The starting design is an antibody Fv, with a heavy chain (HC) and a light chain (LC), modelled against a bacteriophage head-tail adaptor from Clostridium.

Target: MFSYFYNKEVYTITKTKVKNDLGQLVESYSKDKSFKADIQSLTEKSMTRTWGRNLEATLEMYTDIALKVDDIVLYNNETYVIEARVNWDSYSIYALKECDINVTK

Starting design: VH: EVKLQESGGGLVQPGGSLKLSCATSGFTVNDYWMYWVRQTPEKRLEWVAYIKQGSDITYYPDTVKGRFTISRDNAKNTLYLQMSRLKSEDTAMYYCARADSPSLLLYWGQGTTVTVSS VL: DIVLTQSPSSLSASLGDTITITCHASQNVYNFLSWYQQKPGNIPKLLIYKASNLLTGVPSRFSGSGSGTGFTLTISSLQPEDIATYYCQQILKRPHTFGGGTKLEIK

Numbering is sequential along each chain, and binder residues carry an HC or LC prefix. All structures and binding changes here are computed predictions, not observations.

The target's loop from C99 to N102 lies against HC W33, HC Y50, CDR-H3 and CDR-L3. Its strand from Q24 to Y29 runs past CDR-H3 and the CDR-L2 region, while its D21 and L22 meet HC Y107. Each variant is compared with the parent sequence, the best design up to that point.

## Variant 1

Q: What does LC Y30M do in CDR-L1?

A: It scores level with the parent sequence and is not kept. Methionine lies against target D70 and V81 as tyrosine does, so the aromatic ring appears dispensable. Elsewhere, HC L104 loses contact with target V26.

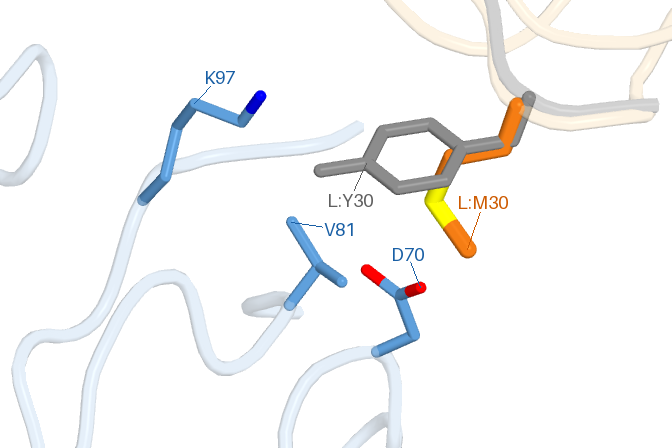
LC Y30M is shown with target D70, V81 and K97, with the old side chain gray, the new one orange and target residues blue. Here and below, any dashes link polar atoms that lie close in one sampled model; the description keeps to bonds found in a majority of the models.

## Variant 2

Q: How do LC I91Y and LC R94Y fare together in CDR-L3?

A: They score far below the parent sequence, and no reliable binding pose emerges. LC R94 forms salt bridges with target E78 and D100, which tyrosine cannot do. LC I91 only grazes target D100 and I101, though a larger ring might crowd them. Either replacement could be responsible.

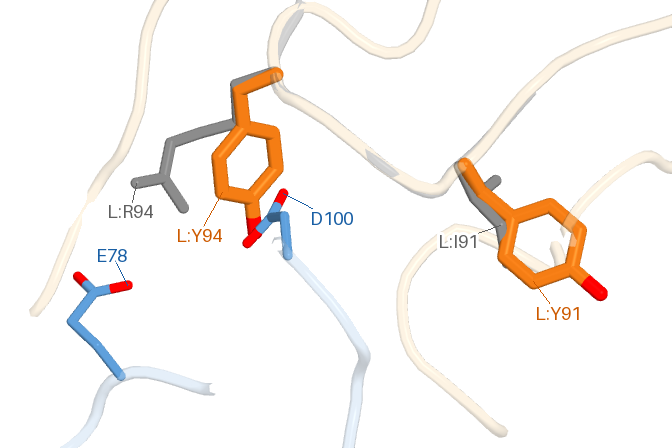
LC R94Y and LC I91Y are laid onto the parent's pose, with target E78 and D100.

## Variant 3

Q: What follows from HC I57G and HC Y59R in CDR-H2, plus LC R94F?

A: The variant scores far below its parent, with no dependable placement on the target. Phenylalanine removes the charge facing target E78 and D100. The HC Y59 hydroxyl that bonds to E78 also goes, as does the faint contact of HC I57 with target N77. The new arginine evidently does not rescue the combination.

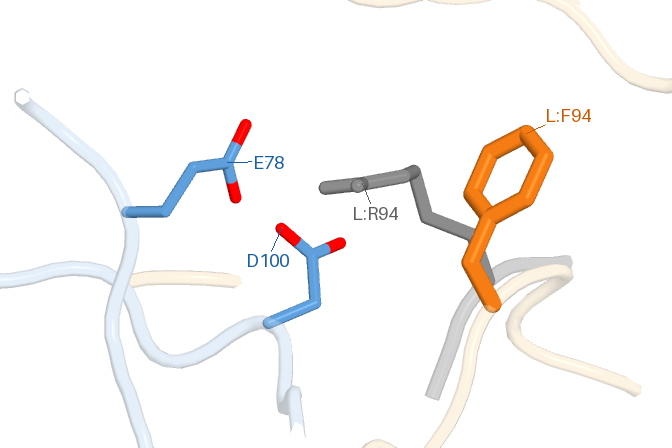
LC R94F is laid onto the parent's pose, with target E78 and D100.

## Variant 4

Q: What about LC F32L in CDR-L1, LC Y49L in the framework and LC R94Q?

A: These also score far below the parent sequence, leaving the pose uncertain. In the parent, LC F32 rests on target Y29, I72 and I101, while LC Y49 covers target V26 and E27 and hydrogen-bonds to the E27 backbone. Leucine offers less surface and no hydroxyl, and glutamine lacks arginine's charge. The effects cannot be separated.

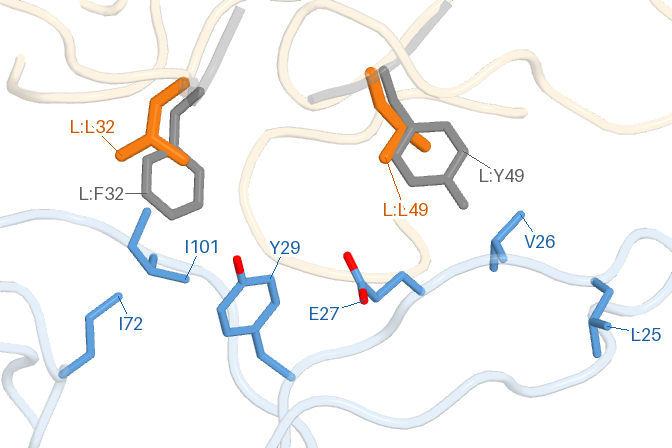
LC F32L and LC Y49L are laid onto the parent's pose, with target L25, V26, E27, Y29, I72 and I101.

## Variant 5

Q: How do HC Q53Y in CDR-H2 and HC Y107W in CDR-H3 compare?

A: The pair scores above the parent sequence and is carried forward. Glutamine only brushes target V103, T104 and K105, whereas tyrosine lies along them and hydrogen-bonds to the V103 backbone. Tryptophan retains the contacts with target D21 and L22, and LC Y49 loses its packing on target E27. The new tyrosine contacts are a plausible source of the gain, although neither replacement is tested alone.

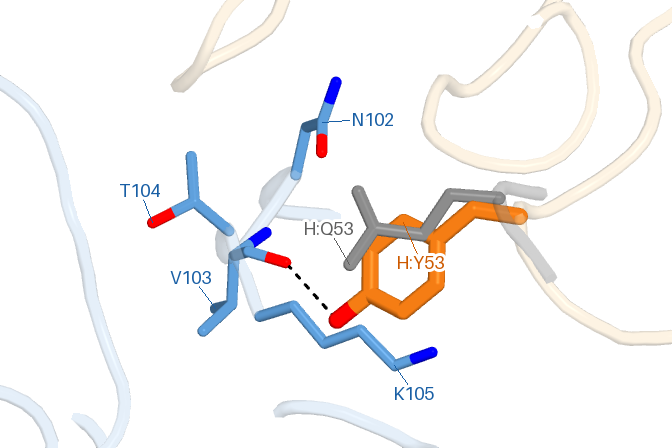
HC Q53Y is shown with target N102, V103, T104 and K105.

## Variant 6

Q: What is the effect of HC L106A in CDR-H3?

A: It scores below the parent sequence and is dropped. Leucine now makes only light contact with target N20 and Q24, and alanine makes none that persists. So small a loss hardly explains the result; leucine may also support the loop's shape.

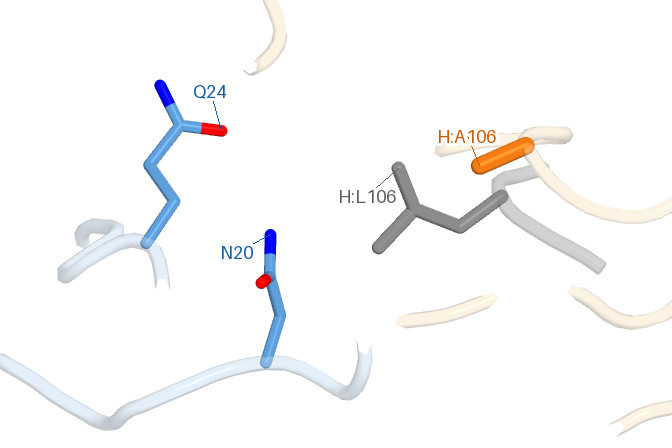
HC L106A is shown with target N20 and Q24.

## Variant 7

Q: What happens with LC L92F and LC H96L in CDR-L3?

A: The result scores far below the parent sequence, without a trustworthy pose. LC L92 sits against target C99 and forms a backbone hydrogen bond with target D100, which a bulkier side chain might disturb. LC H96 also hydrogen-bonds to D100, and leucine's side chain cannot take over that role.

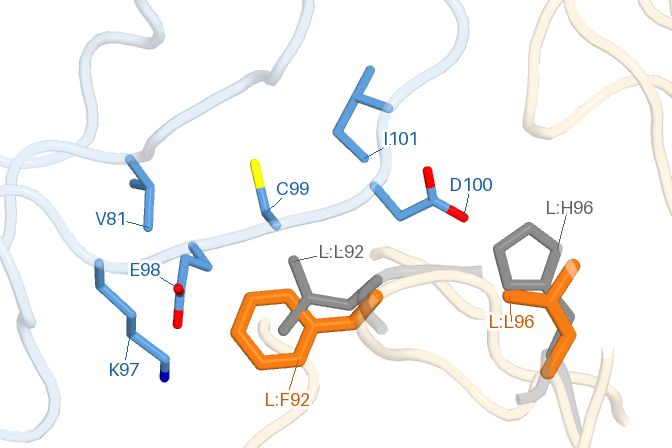
LC L92F and LC H96L are laid onto the parent's pose, with target V81 and K97 through I101.

## Variant 8

Q: How does HC S101W in CDR-H3 fare alongside LC Y49R and LC L92R?

A: This combination scores far below its parent, and its placement is unresolved. The small HC S101 nestles against target S28 and bonds to the backbone of target Y29 and N102, probably leaving little room for tryptophan. The arginines put charge where LC Y49 and LC L92 pack on target V26 and C99. Any of these could contribute.

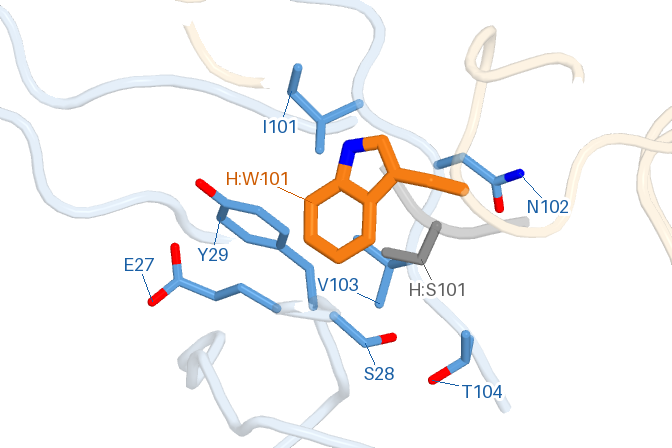
HC S101W is laid onto the parent's pose, with target E27 through Y29 and I101 through T104.

## Variant 9

Q: What comes of HC Y53Q, HC I57E and LC I91H?

A: Together they score far below the parent sequence and yield no convincing pose. Restoring glutamine gives up the ring along target V103 to K105, but the starting design docks with that glutamine, so the other replacements probably matter. Glutamate brings negative charge near target N77, next to acidic E78, and histidine may fit poorly beside target D100 and I101.

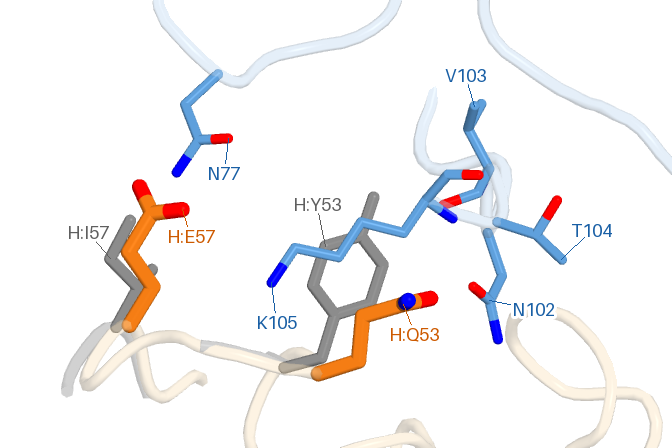
HC Y53Q and HC I57E are laid onto the parent's pose, with target N77 and N102 through K105.

## Variant 10

Q: What do LC T56N in CDR-L2 and LC L92E do?

A: They score far below the parent sequence, with no credible docking arrangement. LC T56 packs against target Q24 and bonds to it through its backbone, which asparagine could in principle preserve. Glutamate replaces a hydrophobic contact on target C99 with a negative charge near D100. Repulsion is plausible, but the pair does not isolate it.

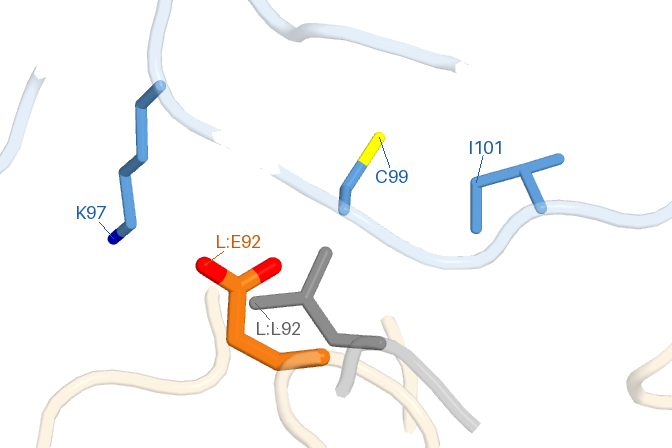
LC L92E is laid onto the parent's pose, with target K97, C99 and I101.

## Variant 11

Q: How does HC Y50S in CDR-H2 fare alone?

A: It scores far below the parent sequence, and the pose becomes unreliable. Tyrosine hydrogen-bonds to target D100. Serine also has a hydroxyl but is probably too short to reach, and losing the ring may leave a cavity.

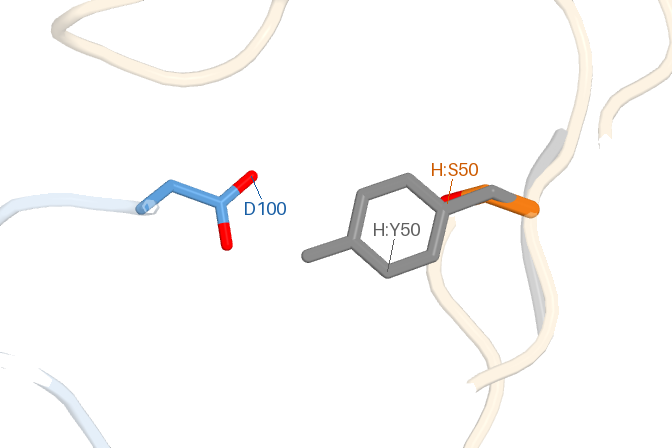
HC Y50S is laid onto the parent's pose, with target D100.

## Variant 12

Q: What results from HC N30S in CDR-H1, HC I57T and LC Y30M?

A: The variant scores above the parent sequence and takes its place. Serine grazes target K105, where asparagine has no lasting contact. Threonine gives up a faint contact with target N77, and methionine again lies on target D70 and V81. LC Y30M alone was neutral earlier, which points tentatively to the HC replacements, but the contacts do not explain the gain.

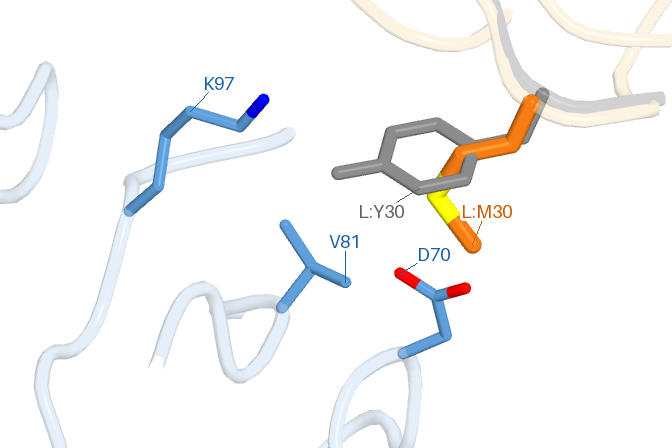
LC Y30M is shown with target D70, V81 and K97.

## Variant 13

Q: What does HC W107V do in CDR-H3?

A: It scores above its parent and is kept. Valine holds on to target L22 but leaves D21. HC V2 shifts from D21 to L22, and HC Y53 adds hydrogen bonds to the backbone of target T104 and K105. Meanwhile, HC A99 loses a backbone bond to target N102, and LC T56 stops packing on target Q24. A compact hydrophobic side chain may suit L22 while letting the interface settle differently.

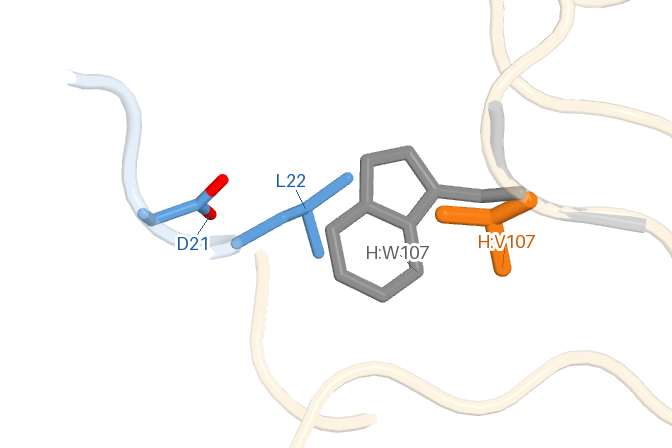
HC W107V is shown with target D21 and L22.

## Variant 14

Q: How do HC Y32S in CDR-H1 and HC Y59F compare?

A: They score about even with the parent sequence, which stays. Serine loses a marginal contact with target D21, and phenylalanine lacks the hydroxyl that bonds to target E78. The HC K52 salt bridge to target D100 and the HC Y53 bonds to target T104 and K105 also disappear. These interactions appear dispensable here, so those extra HC Y53 bonds may not explain the previous gain.

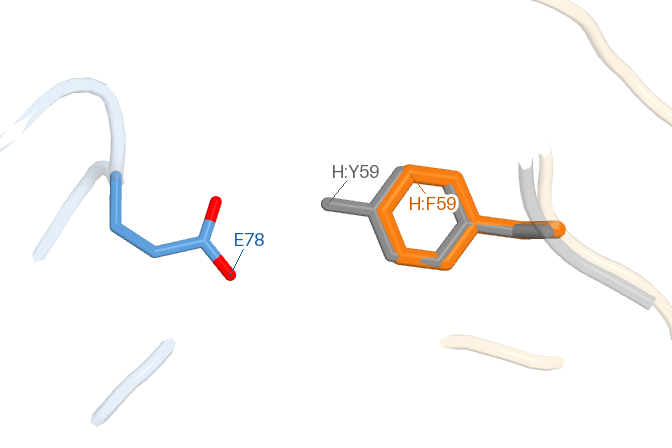
HC Y59F is shown with target E78.

## Variant 15

Q: What happens with HC Y32F, HC Y50W and LC Y49K?

A: The set scores far below the parent sequence and is discarded. Tryptophan only skims target D100, losing tyrosine's hydrogen bond. Lysine bonds to the target L25 backbone but gives up V26 and E27, and phenylalanine drifts off target D21. HC L106 gains contact with target Q24, but HC W33 leaves target I101, and salt bridges from HC D31 to target K105 and HC K52 to D100 vanish. Weakened contact around D100 would fit the HC Y50S result, though no replacement is isolated.

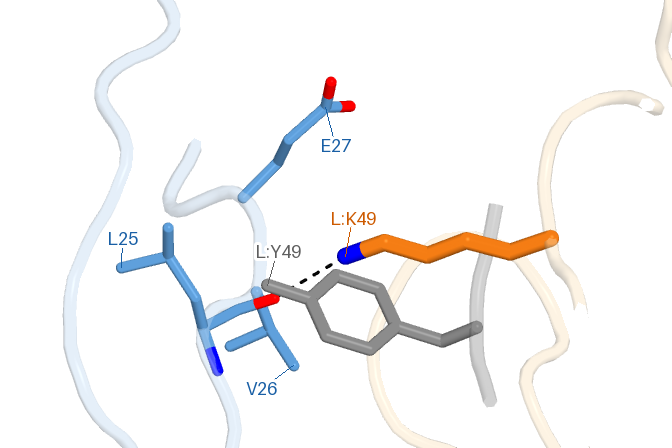
LC Y49K is shown with target L25, V26 and E27.

## The resulting design

The best design is variant 13, carrying HC N30S, HC Q53Y, HC I57T, HC Y107V and LC Y30M. It scores far above the starting design, with a confidently predicted interface.

Final design: VH: EVKLQESGGGLVQPGGSLKLSCATSGFTVSDYWMYWVRQTPEKRLEWVAYIKYGSDTTYYPDTVKGRFTISRDNAKNTLYLQMSRLKSEDTAMYYCARADSPSLLLVWGQGTTVTVSS VL: DIVLTQSPSSLSASLGDTITITCHASQNVMNFLSWYQQKPGNIPKLLIYKASNLLTGVPSRFSGSGSGTGFTLTISSLQPEDIATYYCQQILKRPHTFGGGTKLEIK

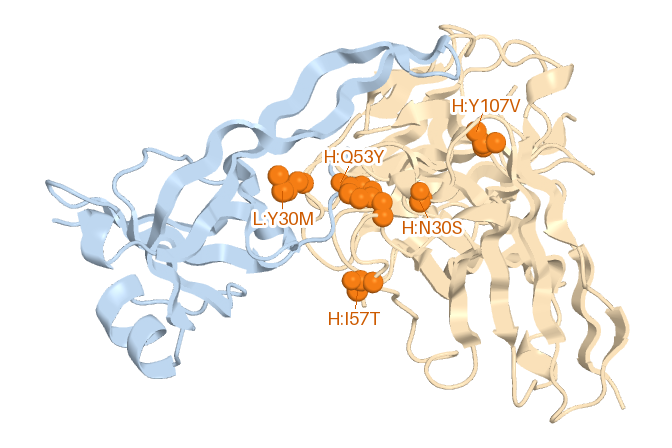
The whole final complex is shown with the target pale blue, the binder pale orange and side chains that differ from the start as orange spheres.

## What the target wants

The predictions favor surrounding target D100 with hydrogen-bond donors and positive charge: tyrosine at HC 50, histidine at LC 96 and arginine at LC 94, which also reaches target E78. Beside them, leucine at LC 92 covers target C99. Along the strand from V26 to Y29, they favor aromatic rings at LC 32 and LC 49 and a small polar serine at HC 101. Of these positions, only HC 50 is tested alone.

At the edges, the predictions favor tyrosine at HC 53 along target V103 to K105, valine over tryptophan at HC 107 against target L22, and leucine over alanine at HC 106. LC 30 accepts methionine, and the HC Y59 hydroxyl seems optional.

The changes to avoid are shrinking HC Y50 and, on the evidence of combined replacements, removing the LC R94 charge, replacing LC Y49, or adding bulk or charge at LC 91, LC 92 or HC 101.